The target was a TIGR02453 family protein from Eubacteriales.

Target sequence: MSFNGFSGEALKFLFENRMNNSKEWYDSHKPDYKKYVYVPFVELIKELTPAMLEIDQQIITIPSKLISRVRRDTRFTKDKTLYRDNAWIVFLRDKSIMSTSPSFWFGITQKGSSYGVGFYGVETSSMANMREMIIKRHPLFMDALACYESQNKFVIGGDMYKRSKFPDQPENLKLWLDRKNIYFESVQEGFNLAFSKELPDVLRQDFLRLKPIYDFLSMLAAYGG

Starting minibinder sequence: MDAETRLFEAIFAFMKRVRNDPAFDGLTADEILAKLAKTLEKAGFTPELIEFAKMFSRFYFLN

Structure prediction before any mutation:
């Protein structure tokens, strides 16, 4: 079974499901969800799984555990919208350690798609360890830095401190040092990539190229301890 | 390629022109959506898909 690209039916379903925002509507359109959203994600995951295991043998490979839920968890939010208008996959070791282990993701939204590597939420101690590794020019950091600076597709992100905590460090290192969270993201406006049967090949190549960054981020929780 | 896939591609191509072409400067959302609708009609989309495109575009691009 091979991936043939997402279709406009996927985006139409996600928009209509969000706008109708009811269990009744979703239940009556669940076959469209399965055909146009869920099954293509399963196929994409299966195409990517060999490469993800080459990067990290501990990554979960069961598609149903990697695909976003269609319904939002609204128990702790003021926005009680039930159904999201986006969908994604996340390659991770274990959901219980998302704050200490980086992940790869690919998501579709109503304006396009994005993918990359980084933390969903990160422990402050992991970020402190990152900064120590950077200051010491740890070899894993130097490999991750070289990886990042040798390409122009992914952009470093994550909330930054208002004032630099490292004013005497080189500017290219402060891009890493001054963050509260860290990820590396490629944003695709429009659907050329998401609608393409080439999507698995693009993601496979890019995720393999990001391995030095993934390896560095994977060390953060264990560093010094 | 199905009609919905062609529709989304057409919407985004159109909205990229809206962003980049000075001819659209100063137009209201309704004026932009009318031009979108005419573009989609000429491309052969059904009235139902054209109404969908206008609602989608208002929500994500023009609001």
């Amino acid at each position: 079974m091979s991936f043939n690209g997402f279709s406009g039916e996927a985006l139409k379903f996600l928009f209509e499901n969000r706008m109708n925002n009811s269990k009744e509507w979703y239940d009556s359109h669940k076959p469209d969800y399965k055909k146009y959203v869920y099954v293509p994600f399963v196929e994409l995951i299966k195409e990517l799984t060999p490469a993800m295991l080459e990067i990290d043998q501990q990554i979960i490979t069961i598609p149903s555990k990697l695909i976003s839920r269609v319904r939002r968890d609204t128990r702790f939010t003021k926005d009680k919208t039930l159904y999201r208008d986006n969908a994604w996959i996340v390659f991770l070791r274990d959901k219980s350690i998302m704050s200490t282990s980086p992940s790869f993701w690919f998501g579709i939204t109503q304006k396009g798609s994005s993918y990359g590597v980084g933390f969903y939420g990160v422990e402050t101690s992991s970020m402190a360890n990152m900064r120590e590794m950077i200051i010491k020019r740890h070899p894993l950091f130097m490999d991750a830095l070289a990886c990042y600076e040798s390409q122009n597709k992914f952009v470093i992100g994550g909330d930054m401190y208002k004032r630099s905590k490292f004013p005497d460090q080189p500017e290219n290192l402060k891009l890493w040092l001054d963050r509260k969270n860290i990820y590396f993201e490629s944003v695709q406006e429009g659907f050329n990539l998401a609608f393409s049967k080439e999507l698995p090949d693009v993601l496979r190549q890019d995720f393999l190229r990001l391995k030095p960054i993934y390896d560095f981020l994977s060390m953060l929780a264990a560093y010094g301890g | 390629m199905d009609a919905e896939t062609r529709l989304f591609e057409a919407i985004f191509a159109f909205m990229k022109r809206v962003r980049n072409d000075p001819a659209f400067d100063g137009l209201t959302a309704d004026e932009i959506l009318a031009k979108l609708a005419k573009t989609l009609e000429k491309a052969g989309f059904t009235p139902e898909l054209i109404e969908f495109a206008k609602m989608f575009s208002r929500f994500y691009f023009l609001n």

All structures and binding outcomes were computed predictions, not measurements.

## Candidate 1: Glu9Gln/Phe56Met

Binder Glu9, on helix 1, lay against target Phe195, while Phe56, on helix 3, touched target Phe15 and Gln110. Built from the starting design, the Glu9Gln/Phe56Met variant was predicted to be by far the weaker binder and was dropped. No reliable binding geometry emerged, and the effects of the two replacements could not be separated.

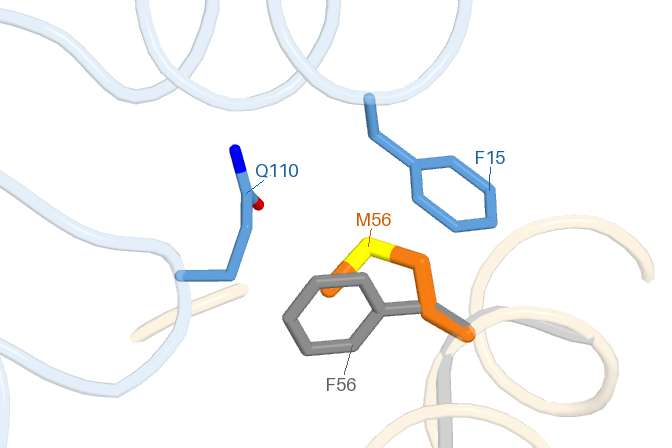
Phe56Met overlaid on the earlier pose, with the old side chain gray, the new one orange, and target Phe15 and Gln110 blue. Dashes in these pictures mark polar contacts in a single prediction; the description keeps to bonds found in a majority of the models.

## Candidate 2: Glu9Leu

Binder Glu9, the neighbor of target Phe195, was next replaced alone. Under Glu9Leu, predicted affinity rose, making this the best design so far. Leucine reached both Phe191 and Phe195 of the target, and binder Phe52 gained contact with target Glu16. A hydrocarbon side chain probably suited the two aromatic rings better than a carboxylate, which is costly to withdraw from water.

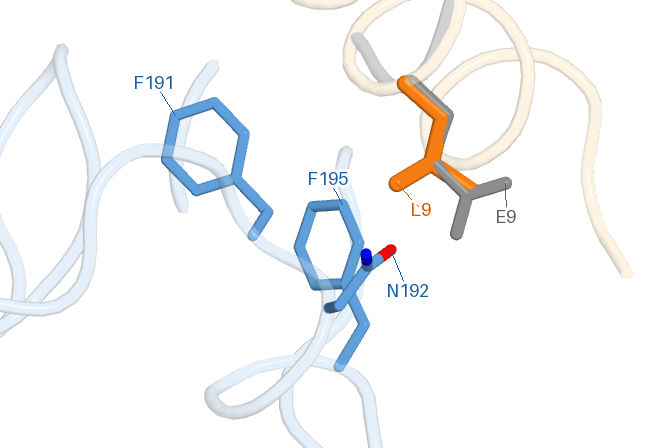
Glu9Leu beside target Phe191, Asn192 and Phe195.

## Candidate 3: Phe12Ala

Binder Phe12, on helix 1, rested on target Glu189 and Gly190. The Phe12Ala replacement sharply reduced predicted affinity and was not kept. The binder could no longer be placed with confidence, suggesting that in this design the ring supplied packing that a methyl group could not.

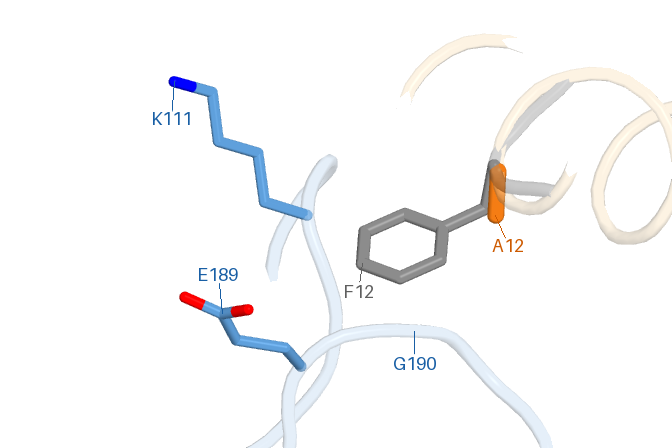
Phe12Ala overlaid on the earlier pose, with target Lys111, Glu189 and Gly190.

## Candidate 4: Asp2Lys

Asp2, in the binder's N-terminal loop, grazed target Ser7, Gly8 and Glu9. When Asp2Lys was introduced, the modelled complex was about as tight as before, so aspartate stayed. Lysine leaned on target Glu9 without forming a salt bridge; perhaps water screened the attraction at this chain end.

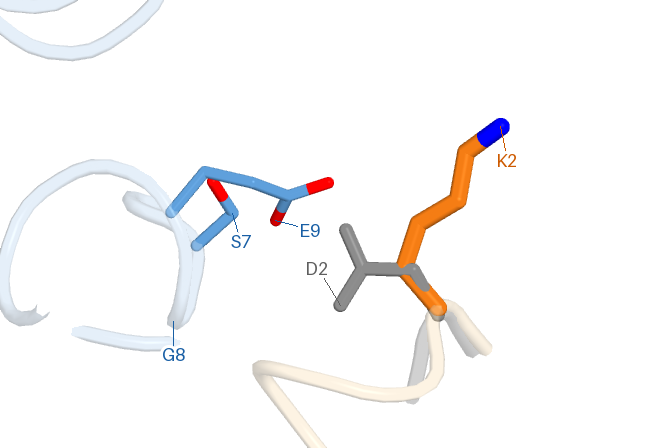
Asp2Lys near target Ser7, Gly8 and Glu9.

## Candidate 5: Phe8Val

Binder Phe8, on helix 1, sat among target Gly8, Leu11, Lys12, Phe191 and Phe195. Phe8Val greatly lowered the binder's expected affinity and was discarded. The variant had no dependable bound arrangement. Valine was probably too short to fill this largely hydrophobic pocket.

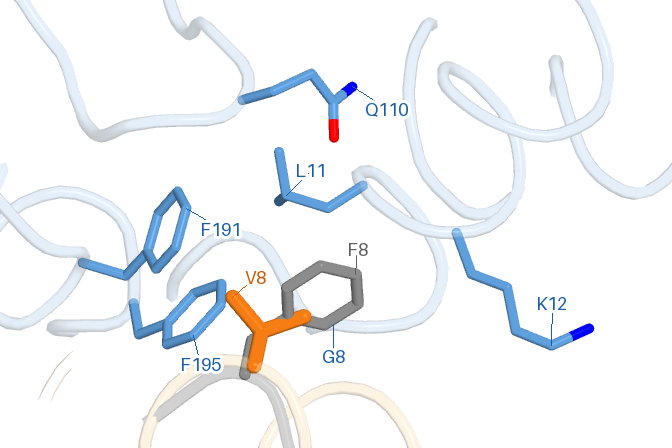
Phe8Val overlaid on the earlier pose, among target Gly8, Leu11, Lys12, Phe191 and Phe195.

## Candidate 6: Phe56Thr

Binder Phe56 met target Phe15 and Gln110. The Phe56Thr variant, built from the best design so far, was predicted to bind much more weakly and was set aside. Its position on the target was uncertain. A small polar residue presumably could not reproduce the packing of an aromatic ring.

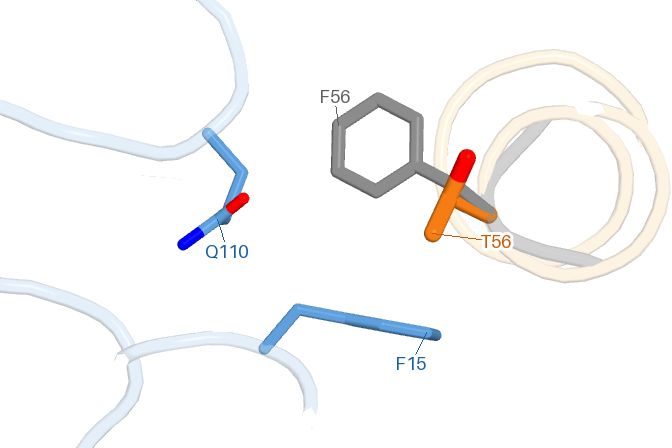
Phe56Thr overlaid on the earlier pose, with target Phe15 and Gln110.

## Candidate 7: Met55Arg

Binder Met55, on helix 3, lay against target Phe15. Under Met55Arg, computed affinity moved upward, and the replacement was carried forward. Arginine formed a salt bridge with target Glu16, while binder Asp2 and Thr5 gained hydrogen bonds to target Ser7. The benefit plausibly came from a long, positively charged side chain reaching an acid beside the hydrophobic patch.

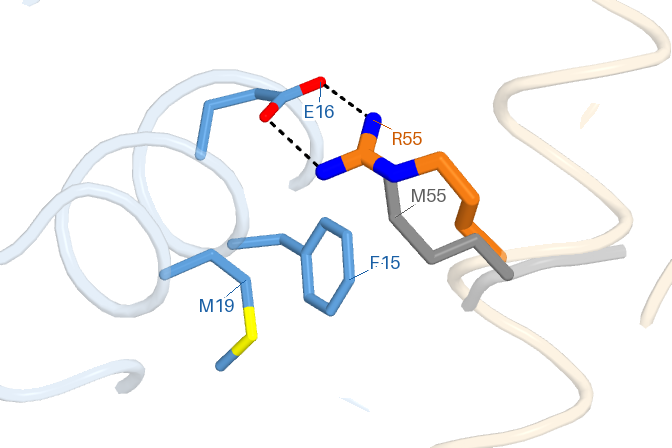
Met55Arg beside target Phe15, Glu16 and Met19.

## Candidate 8: Phe12Ala

With Arg55 in place, binder Phe12 still touched target Glu189 and Gly190. The Phe12Ala replacement again reduced predicted affinity steeply and was rejected. No trustworthy complex resulted, so the new salt bridge apparently could not make up for the missing ring.

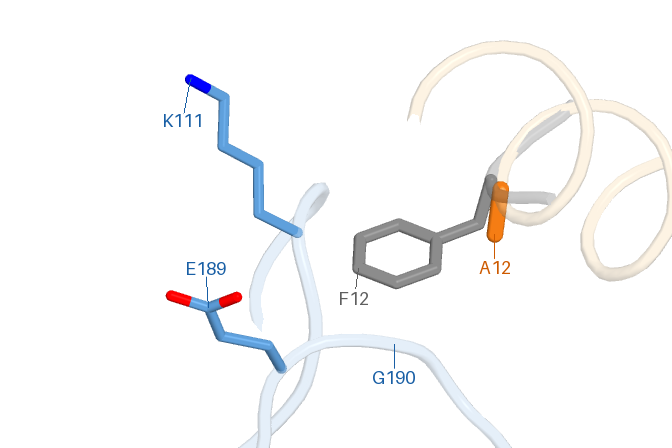
Phe12Ala overlaid on the earlier pose, near target Lys111, Glu189 and Gly190.

## Candidate 9: Phe8Leu/Leu9Gly

Binder Phe8 and Leu9 shared target Phe191 and Phe195, and Phe8 also reached target Gly8, Leu11 and Lys12. When Phe8Leu/Leu9Gly was introduced, the predicted complex was far weaker, and neither replacement was kept. The binding geometry was unresolved. Both changes removed hydrophobic surface, and glycine may have loosened helix 1, but their shares of the loss were unknown.

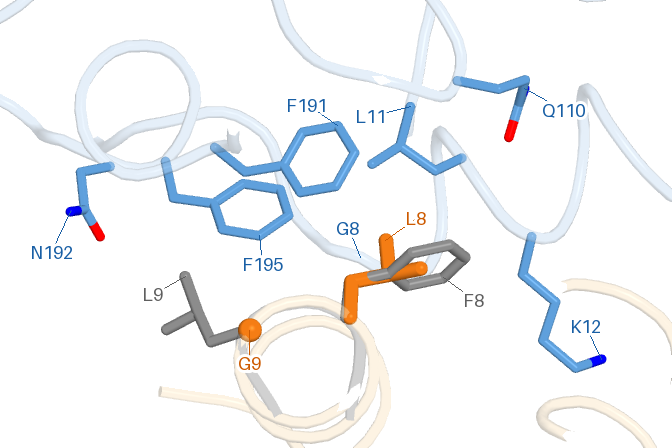
Phe8Leu/Leu9Gly overlaid on the earlier pose, with target Leu11, Lys12, Phe191, Asn192 and Phe195.

## Candidate 10: Phe56Tyr

The ring of binder Phe56 rested on target Phe15 and Gln110. Phe56Tyr raised the binder's predicted affinity and was retained. Tyrosine preserved both contacts and added a hydrogen bond to the backbone of target Gln110, the likely source of the gain. Helix 1 contacts also shifted: binder Phe12 exchanged target Glu189 for Lys111 and Phe191, while binder Leu9 lost target Phe191.

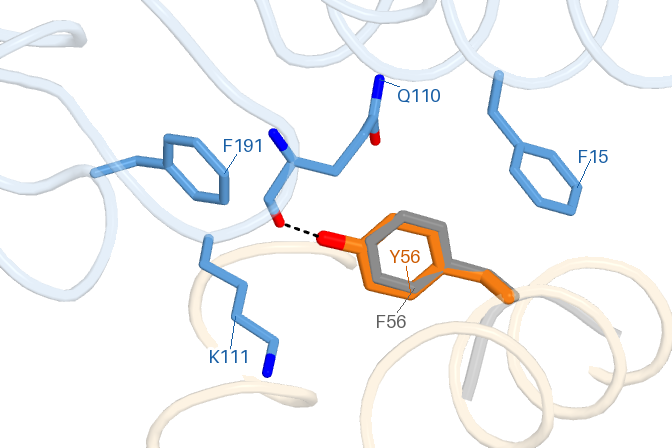
Phe56Tyr with target Phe15, Gln110, Lys111 and Phe191.

## Candidate 11: Leu49Gln/Tyr60Ser

On binder helix 3, Leu49 only brushed target Lys12. Tyr60 touched target Phe15 and Gln110 and hydrogen-bonded to target Asp85 and the Lys111 backbone. Made from the best design so far, Leu49Gln/Tyr60Ser was the weaker binder in prediction and was dropped.

Gln49 made no persistent contact, and Ser60 kept only the backbone hydrogen bond, although binder Glu4 gained a salt bridge with target Lys12. The lost tyrosine contacts offered a plausible explanation, but neither replacement was tested alone.

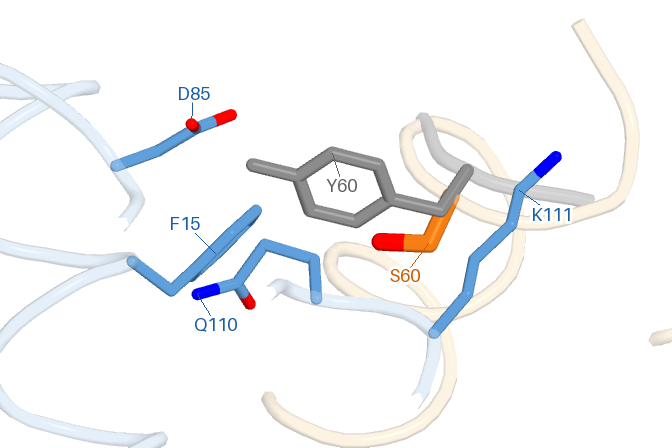
Tyr60Ser with target Phe15, Asp85, Gln110 and Lys111.

## Candidate 12: Asp2Ser

Binder Asp2 now hydrogen-bonded to target Ser7. Under Asp2Ser, modelled affinity rose, and serine joined the best design so far. It hydrogen-bonded to target Glu9 instead. Because lysine had earlier removed the negative charge without benefit, this new bond may have mattered more than relief of repulsion.

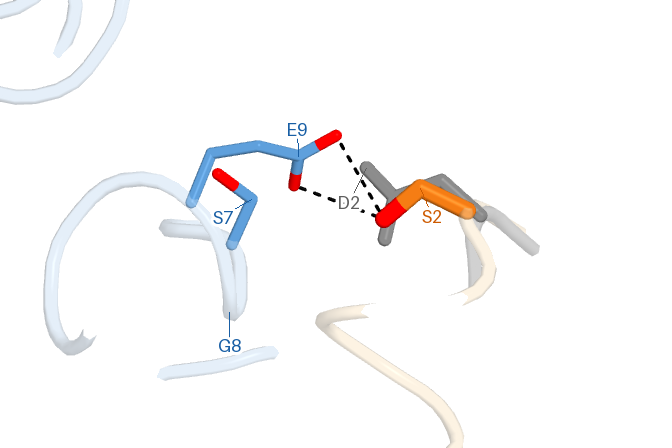
Asp2Ser near target Ser7, Gly8 and Glu9.

## Candidate 13: Leu9Pro/Arg55Ala

Binder Leu9 lay on target Phe195, and Arg55 touched target Phe15 while pairing with Glu16. The Leu9Pro/Arg55Ala replacements reduced computed affinity and were not adopted. Pro9 scarcely reached Phe195, and Ala55 kept the Phe15 contact without the salt bridge. Target Lys12 lost contact with binder Phe8 and met Leu49. Poorer packing, helix strain from proline and the missing charge pair could each have contributed.

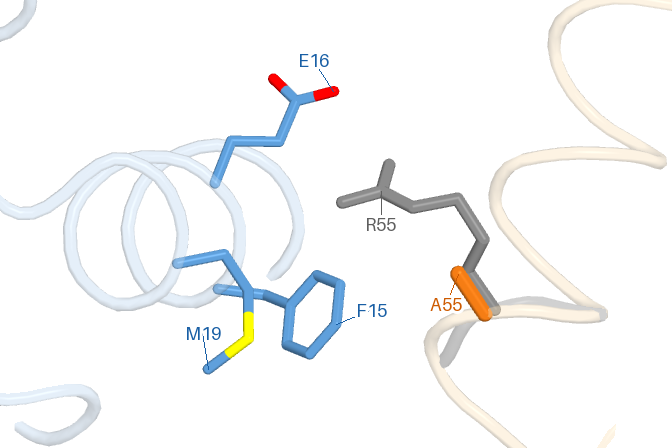
Arg55Ala beside target Phe15, Glu16 and Met19.

## Candidate 14: Glu4Tyr/Phe12Ala

Binder Glu4, on helix 1, touched target Gly8 and the similarly charged Glu9, while binder Phe12 covered target Lys111, Gly190 and Phe191. When Glu4Tyr/Phe12Ala was introduced, the predicted complex was tighter, and both replacements were kept.

Tyr4 lay along target Gly8 and Lys12, and Ala12 retained only Phe191. Binder Leu9 gained target Phe191 and Asn192, Tyr60 added packing against target Asp85, and Arg55 lost its salt bridge. Less repulsion and new packing may have offset the missing ring. However, Glu4Tyr was never tested alone, and Tyr56 and Ser2 had arrived since Phe12Ala last fared badly, so neither replacement could be given the credit.

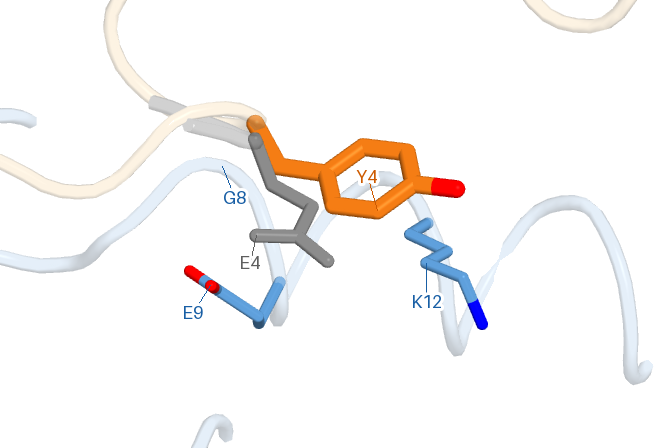
Glu4Tyr with target Gly8, Glu9 and Lys12.

## Candidate 15: Phe8Ala/Phe61Tyr

Binder Phe8 still sat among target Gly8, Leu11, Lys12, Phe191 and Phe195, and Phe61, on helix 3, touched target Lys111. Phe8Ala/Phe61Tyr greatly lowered expected affinity and was discarded.

Ala8 reached only the two target phenylalanines, whereas Tyr61 kept the Lys111 contact. Binder Tyr56 gained a hydrogen bond to target Gln110, but Ser2 lost its bond to target Glu9, and Leu9 left target Asn192. An underfilled pocket was consistent with the valine and leucine variants at position 8, though an effect of Tyr61 could not be excluded.

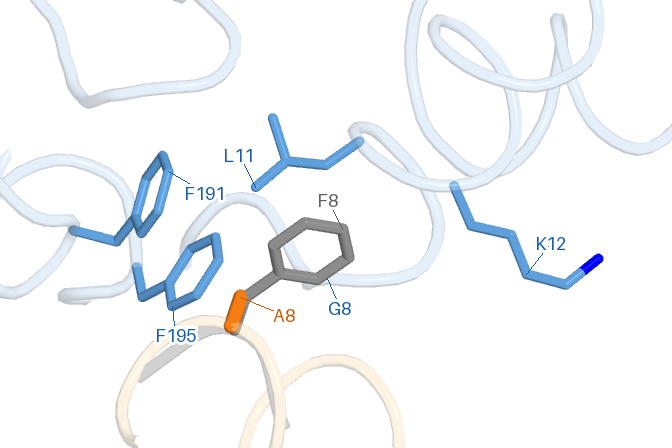
Phe8Ala among target Gly8, Leu11, Lys12, Phe191 and Phe195.

## The design and its interface

The best design overall was candidate 14, which carried Asp2Ser/Glu4Tyr/Glu9Leu/Phe12Ala/Met55Arg/Phe56Tyr. It was predicted to bind far better than the starting design, through a confidently modelled interface.

Final sequence: MSAYTRLFLAIAAFMKRVRNDPAFDGLTADEILAKLAKTLEKAGFTPELIEFAKRYSRFYFLN

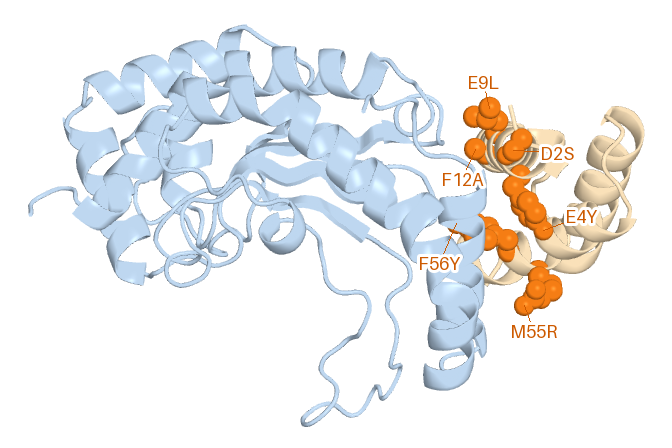
The whole final complex, with the target pale blue, the binder pale orange and side chains that differ from the start as orange spheres.

The predictions favored hydrophobic packing from two binder helices, supported by polar contacts. On helix 1, they favored phenylalanine at position 8, in the pocket lined by target Leu11, Phe191 and Phe195, and leucine over glutamate at position 9. Nearby, serine at position 2 suited target Glu9. Alanine at position 12 was tolerated only in the later design that included Tyr4.

On helix 3, they favored aromatic rings around target Phe15, with Tyr56 bonding to the target's Gln110 backbone and Tyr60 to its Asp85. Arginine was preferred to methionine at position 55, although its salt bridge did not persist. Binder Thr5, Arg19, Phe52 and Phe59 also contacted the target but were never varied.

The predictions argued against shrinking Phe8, removing the ring at position 56 or trimming Phe12 alone. On the less certain evidence of paired replacements, they also disfavored glycine or proline at position 9 and serine at position 60.